User: How can a binder grip a site built largely from loops, where aromatic rings that favor burial lie among charged groups that favor water? The target is the low molecular weight protein-tyrosine-phosphatase of Streptomyces coelicolor, and the binder is a 90-residue minibinder.

Target: MTYRVCFVCTGNICRSPMAEAVFRARVEDAGLGHLVEADSAGTGGWHEGEGADPRTEAVLADHGYGLDHAARQFQQSWFSRLDLVVALDAGHLRALRRLAPTERDAAKVRLLRSYDPAVAGGDLDVPDPYYGGRDGFEECLEMVEAASTGLLAAVREQVEGRAA

Starting design: MREKAEEYIKELKKLIIELLKKGLGNDPEYKQVVKTYRKAKNSKPVPLILVYAWRGFYEASELAKKNGLKNAKKVAEELMKEVKKDAPKV

Here is the predicted structure of the unmutated complex.
Amino acid sequence: MTYRVCFVCTGNICRSPMAEAVFRARVEDAGLGHLVEADSAGTGGWHEGEGADPRTEAVLADHGYGLDHAARQFQQSWFSRLDLVVALDAGHLRALRRLAPTERDAAKVRLLRSYDPAVAGGDLDVPDPYYGGRDGFEECLEMVEAASTGLLAAVREQVEGRAA
Amino acid sequence: MREKAEEYIKELKKLIIELLKKGLGNDPEYKQVVKTYRKAKNSKPVPLILVYAWRGFYEASELAKKNGLKNAKKVAEELMKEVKKDAPKV
Repeated sequence: MTYRVCFVCTGNICRSPMAEAVFRARVEDAGLGHLVEADSAGTGGWHEGEGADPRTEAVLADHGYGLDHAARQFQQSWFSRLDLVVALDAGHLRALRRLAPTERDAAKVRLLRSYDPAVAGGDLDVPDPYYGGRDGFEECLEMVEAASTGLLAAVREQVEGRAA
Repeated sequence: MREKAEEYIKELKKLIIELLKKGLGNDPEYKQVVKTYRKAKNSKPVPLILVYAWRGFYEASELAKKNGLKNAKKVAEELMKEVKKDAPKV
């Protein structure tokens, strides 16, 4: 039985595929690939079937991350098989919690940057980088990487607790 | 808003023609601008047209910058600002 994590932004071409790629690499590096699965989706469906934004792909490749991606719209029915739904900003959090069929499912939705202790009490959004240049995508990656350290620790505790 | 989105498609085509006249037609980045233009032109929902139009202007501006084409770069960047006003979050 695997612990399933889904990262969600709006279009599933910039932020959430980046978060998926980084977190998957951290899971594999920690030896947890057989216990933890990661994917991503968007609150919107405009980009279904498209790959990630070329700037997302470039930034990931330059930092040694791999990504094989086709954009998808997050479906209400997915809550039953997911353990954690990671929203990239407060708008995504609210939309996903409204979509959740039960309070138990809504409780699965957490902000990505809530796992970054350096941002505690501050702005927990990962800004949409789409309408800017490469620098915005590199800043997005830094935020994702910083949060992924704490996210991995929290997920490891969950999967190792289950095994105990 | 559809009329405005179609104006952006026309402006992107004008930039593509200008870049071709400057001899950039075999540059892979030029071919990428043309591919993005086709996505914008072939999209039906106005929000998606705006997303692709912005990307096309961005790609055109970067190609123009790389090749020292200051006027094309300025035009593309001005259109990026205009499209962003109406474009959806991604």

Reply: It has to cover the rings while leaving polar groups a partner or access to water. Here the target presents Trp46, Tyr130 and Tyr131 among Glu50, Asp53 and Asp128, and the binder meets them mainly with its third helix and its C-terminal end. All structures and binding outcomes here are computed, not measured.

User: Should the first trial's substitution, A87M, go into affinity maturation?

Reply: No; it is predicted to undermine binding severely. Binder Ala87, in the terminal loop, rests against target Tyr131. With methionine, the complex has no reliable predicted arrangement, which suggests there is too little room for a long side chain.

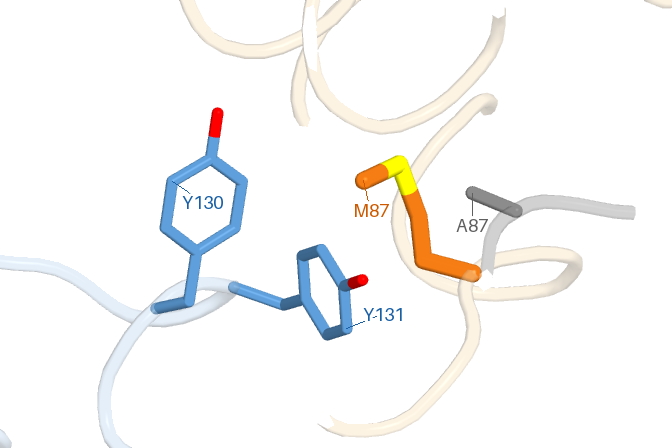
A87M beside target Tyr130 and Tyr131, with the old side chain gray, the new one orange and target residues blue. Only one of the repeated predictions is pictured each time, with dashes for its possible hydrogen bonds; a bond that most other predictions lack is treated as absent in the text.

User: Does K84L make this a weaker binder?

Reply: Yes, it is predicted to be weaker. Binder Lys84, in helix 4, lies against target Tyr131, and so does leucine. Elsewhere, binder Lys39 gains a salt bridge to target Glu50 and binder Arg55 meets target Pro54, so the contacts do not explain the decline.

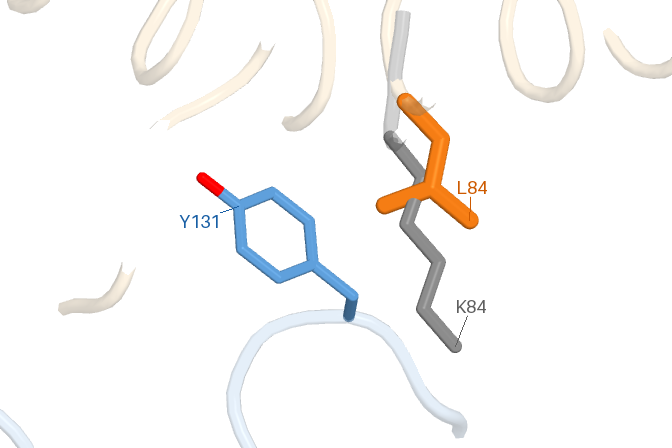
K84L beside target Tyr131.

User: Does the V51T variant outperform the best design so far?

Reply: Yes, it is predicted to outperform it by a wide margin, and V51T is carried forward. Binder Val51, in helix 3, sits against target Tyr130 and hydrogen-bonds to it through the backbone. Threonine keeps both contacts and adds a hydrogen bond to target His47. Binder Leu48 also settles against that histidine, and binder Lys39 pairs with target Glu50. Threonine probably suits the spot because it offers a hydroxyl in nearly the shape of valine.

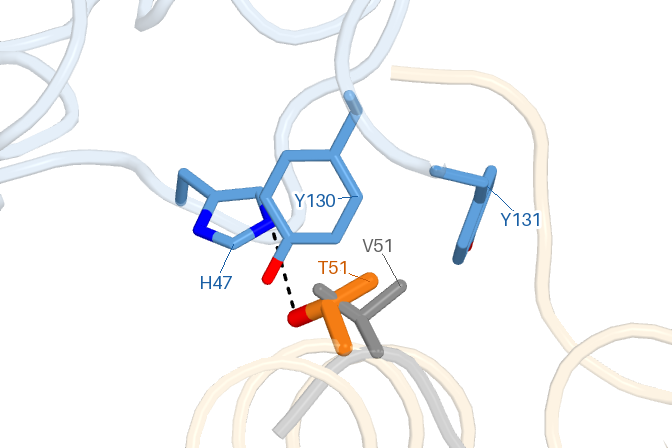
V51T with target His47, Tyr130 and Tyr131.

User: Is the P45E variant a stronger binder?

Reply: No, it is modelled as slightly weaker. Binder Pro45, in a loop, leans on target Trp46, whereas glutamate only grazes it. Proline's nonpolar ring is likely a better partner for the indole than a flexible, charged side chain.

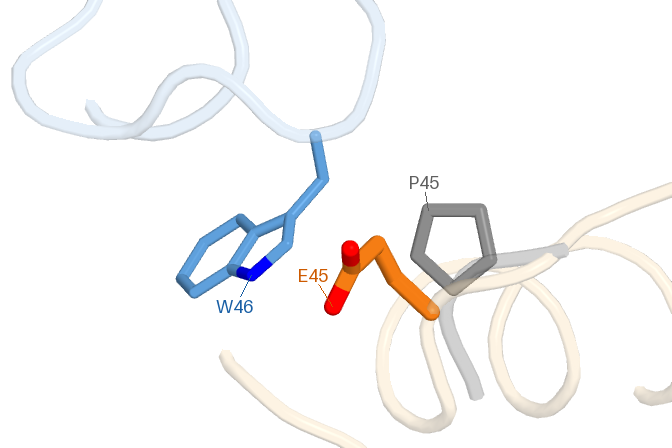
P45E beside target Trp46.

User: Does K89Y belong in affinity maturation?

Reply: No; it is expected to undermine binding. Binder Lys89, in the terminal loop, only brushes target Thr10 and Asp128. Tyrosine does the same and adds a glancing touch on target Tyr131. Such faint contacts leave the loss unexplained.

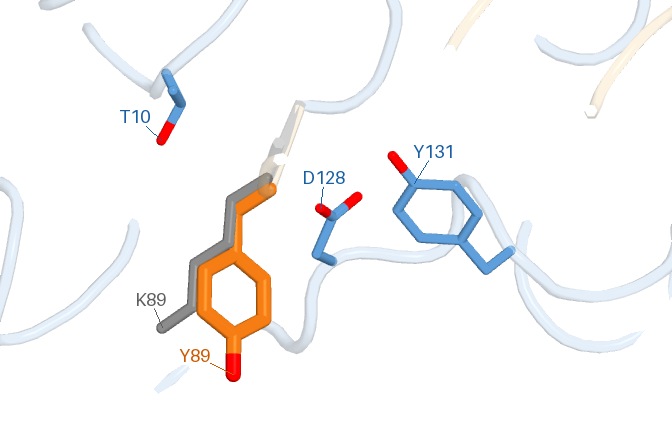
K89Y with target Thr10, Asp128 and Tyr131.

User: Does F57L weaken the binder?

Reply: No, predicted binding is essentially unchanged, and phenylalanine stays. Neither side chain at this helix 3 position keeps a lasting contact with the target. Binder Tyr58 gains a hydrogen bond to the backbone of target Arg134, without evident benefit.

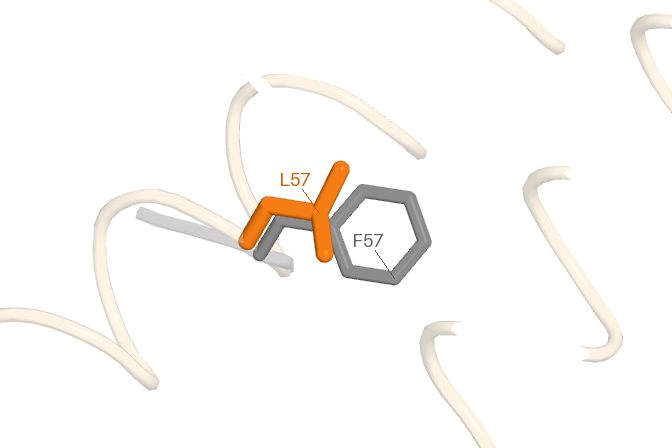
F57L, with no target residue near enough to draw.

User: Does the T51F variant outperform the best design so far?

Reply: No, it is predicted to underperform. Phenylalanine keeps the contacts with target Tyr130 and presses on target Ile13 and His47, but gives up threonine's hydrogen bond to the histidine. Although binder Trp54 now reaches target Arg55, binder Lys39, Pro47 and Leu48 lose their respective contacts with target Glu50, Trp46 and His47. The bulky ring may shift a helix that sits better with a small residue here.

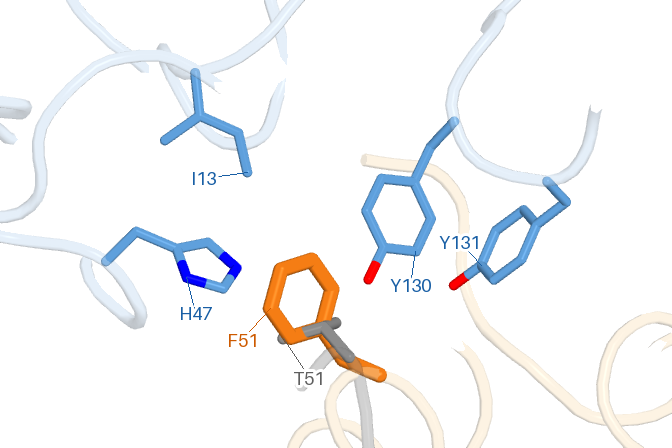
T51F among target Ile13, His47, Tyr130 and Tyr131.

User: Is the A60I variant a stronger binder?

Reply: No, it is expected to bind about as well, and alanine stays. Neither residue at this helix 3 position steadily engages the target. Binder Tyr52 switches its hydrogen bond from target Glu50 to target His47, replacing the one from binder Thr51, perhaps a roughly even exchange.

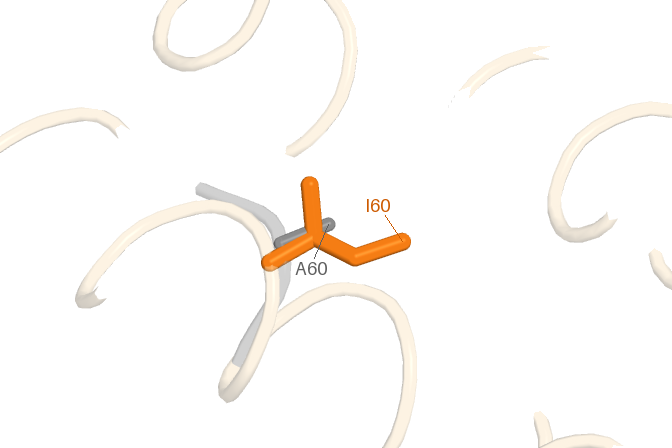
A60I, with no target residue near enough to draw.

User: Should R55L go into affinity maturation?

Reply: Yes; it is predicted to boost binding slightly, and it is carried forward with V51T. Binder Arg55, in helix 3, forms a salt bridge with target Asp53 but also lies near the target's own Arg55. Leucine instead rests on target Pro54. Relief from charge repulsion, together with nonpolar contact, may just outweigh the lost salt bridge.

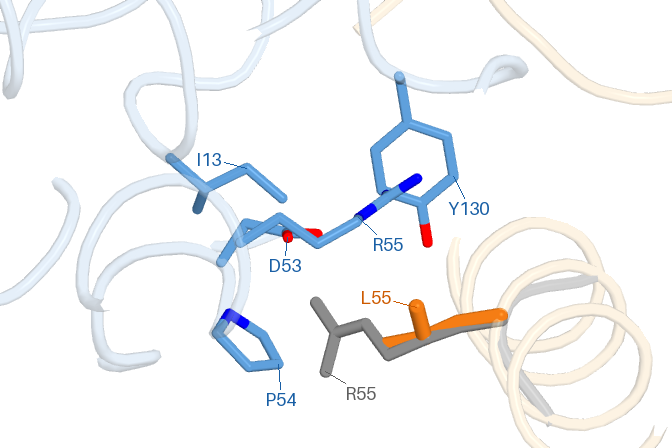
R55L with target Ile13, Asp53, Pro54, Arg55 and Tyr130.

User: Does Y52L make it a weaker binder?

Reply: Yes, computed binding is weaker. Binder Tyr52, in helix 3, lies along target Glu50 and hydrogen-bonds to it, while leucine merely skims target Tyr130. Binder Leu55 also parts from target Pro54, and binder Tyr58 from target Arg55. Tyrosine's reach and hydroxyl appear to help seat this stretch of helix.

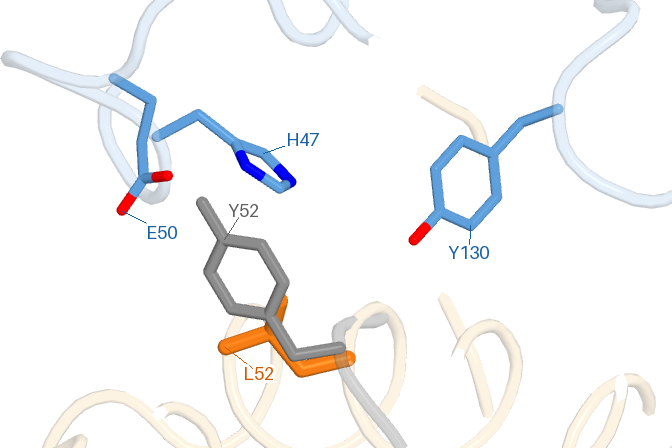
Y52L with target His47, Glu50 and Tyr130.

User: Does the K89P variant outperform the best design so far?

Reply: No, it underperforms in the prediction. Binder Lys89 lightly touches target Thr10, Asp89 and Asp128; proline trades the touch on Asp89 for an equally faint one on target Tyr131. Tyrosine and proline both remove a positive charge near target aspartates, which could account for both trials.

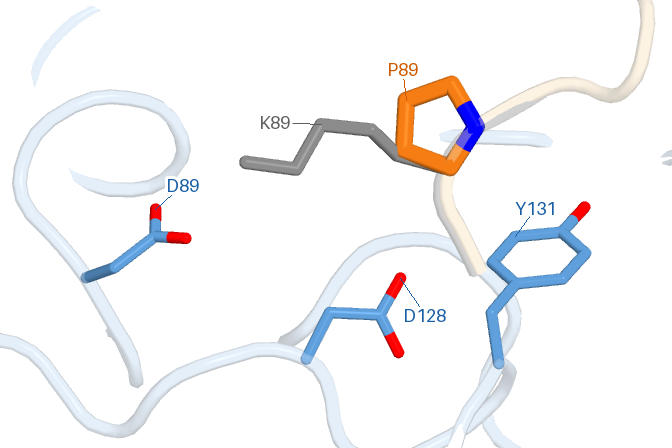
K89P with target Asp89, Asp128 and Tyr131.

User: Is the V90N variant a stronger binder?

Reply: No, it is predicted to be far weaker. Val90, the binder's last residue, nestles among target Ile13, Tyr130 and Tyr131, while its backbone hydrogen-bonds to target Thr10, Gly11 and Asp128. Asparagine adds hydrogen bonds to target His47 and Tyr131, but loses the one to Thr10 and the packing against Ile13 and Tyr131. Binder Thr51 also loses its bond to His47. The new polar contacts apparently cannot replace valine's nonpolar fit.

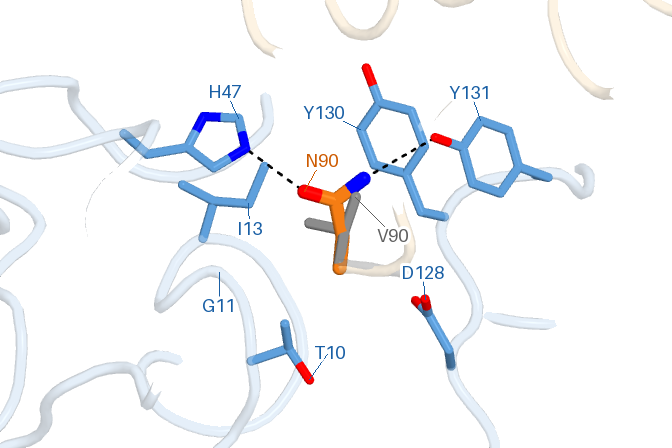
V90N among target Thr10, Gly11, Ile13, His47, Asp128, Tyr130 and Tyr131.

User: Should W54Q be taken into affinity maturation?

Reply: No; it is expected to undermine binding severely. Binder Trp54, in helix 3, spreads across target Tyr130, Tyr131 and Gly132. With glutamine, the binder cannot be placed on the target with any certainty. A small polar amide probably cannot cover this loop as the broad indole does.

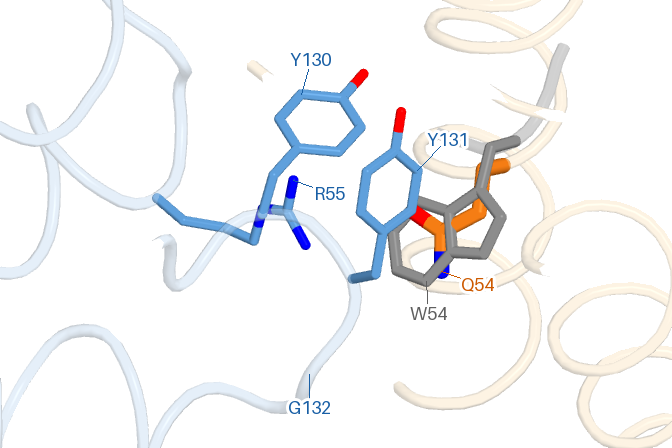
W54Q with target Arg55, Tyr130, Tyr131 and Gly132.

User: Does K84L weaken the design that now carries V51T+R55L?

Reply: Yes, predicted binding is weaker here too. Leucine again preserves the contact with target Tyr131. Binder Gln32 gains a contact with target Pro54, while binder Tyr58 loses its hold on target Arg55. The repeated result suggests that lysine contributes something beyond packing, though the contacts do not show what.

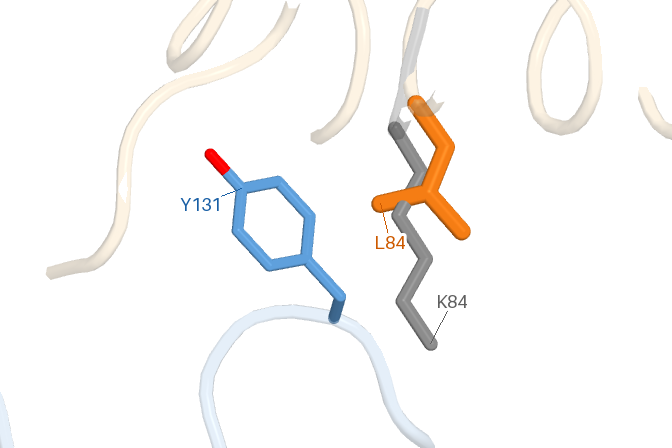
K84L beside target Tyr131.

User: Does the L48M variant outperform the best design so far?

Reply: No, it is modelled to underperform. Binder Leu48, in helix 3, lies against target His47. Methionine contacts target Glu50 instead, and binder Tyr52 picks up packing and a hydrogen bond with the histidine. Branched leucine may fit better than flexible methionine, but the contacts give no clear cause.

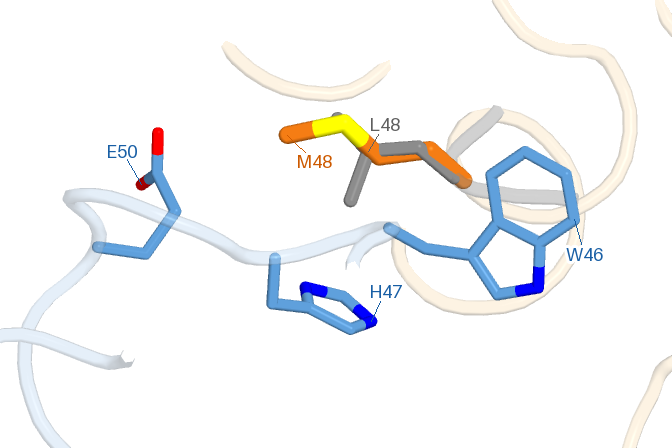
L48M with target Trp46, His47 and Glu50.

User: Is the E29L variant a stronger binder?

Reply: Yes, it is predicted to be slightly stronger, and E29L is kept. Neither glutamate nor leucine at this position in binder helix 2 has a persistent contact with the target, so the interface does not explain the gain.

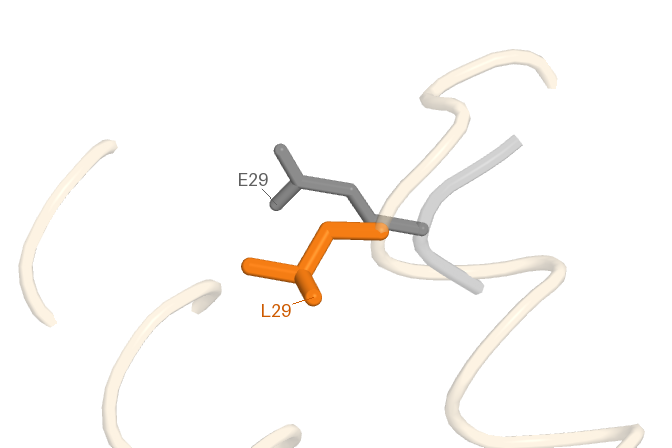
E29L, with no target residue near enough to draw.

User: Which design comes out best overall?

Reply: The one carrying E29L+V51T+R55L. It is predicted to bind far better than the starting design, and its interface is modelled with confidence.

Final design: MREKAEEYIKELKKLIIELLKKGLGNDPLYKQVVKTYRKAKNSKPVPLILTYAWLGFYEASELAKKNGLKNAKKVAEELMKEVKKDAPKV

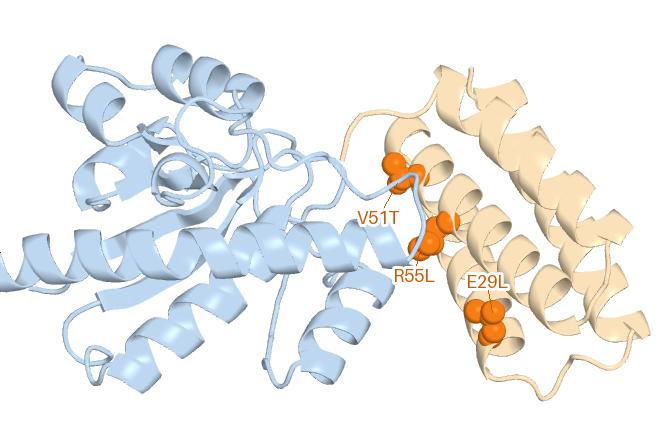
The whole final complex, with the target pale blue, the binder pale orange and the side chains of E29L+V51T+R55L as orange spheres.

User: What does this target want from a binder?

Reply: The predictions favor close cover of target Tyr130 and Tyr131 by a broad aromatic at binder position 54, a small residue at 87, and a compact nonpolar one at 90 whose backbone hydrogen-bonds to the target's loops. At binder position 51 they favor threonine, which fits against Tyr130 while offering target His47 a hydroxyl.

Around that core, they favor binder Pro45 and Leu48 against target Trp46, with the leucine also on His47, and binder Tyr52 bonded to target Glu50. Leucine has a slight edge over arginine at binder position 55, beside target Pro54 and Arg55. Lysine is preferred at binder positions 84 and 89, the latter forming a salt bridge with target Asp89 in the final model.

The predictions argue against bulk at binder positions 51 and 87, polar amides at 54 and 90, and uncharged replacements for those two lysines. New contacts alone are a poor guide, since several variants gain them and still have weaker predicted binding.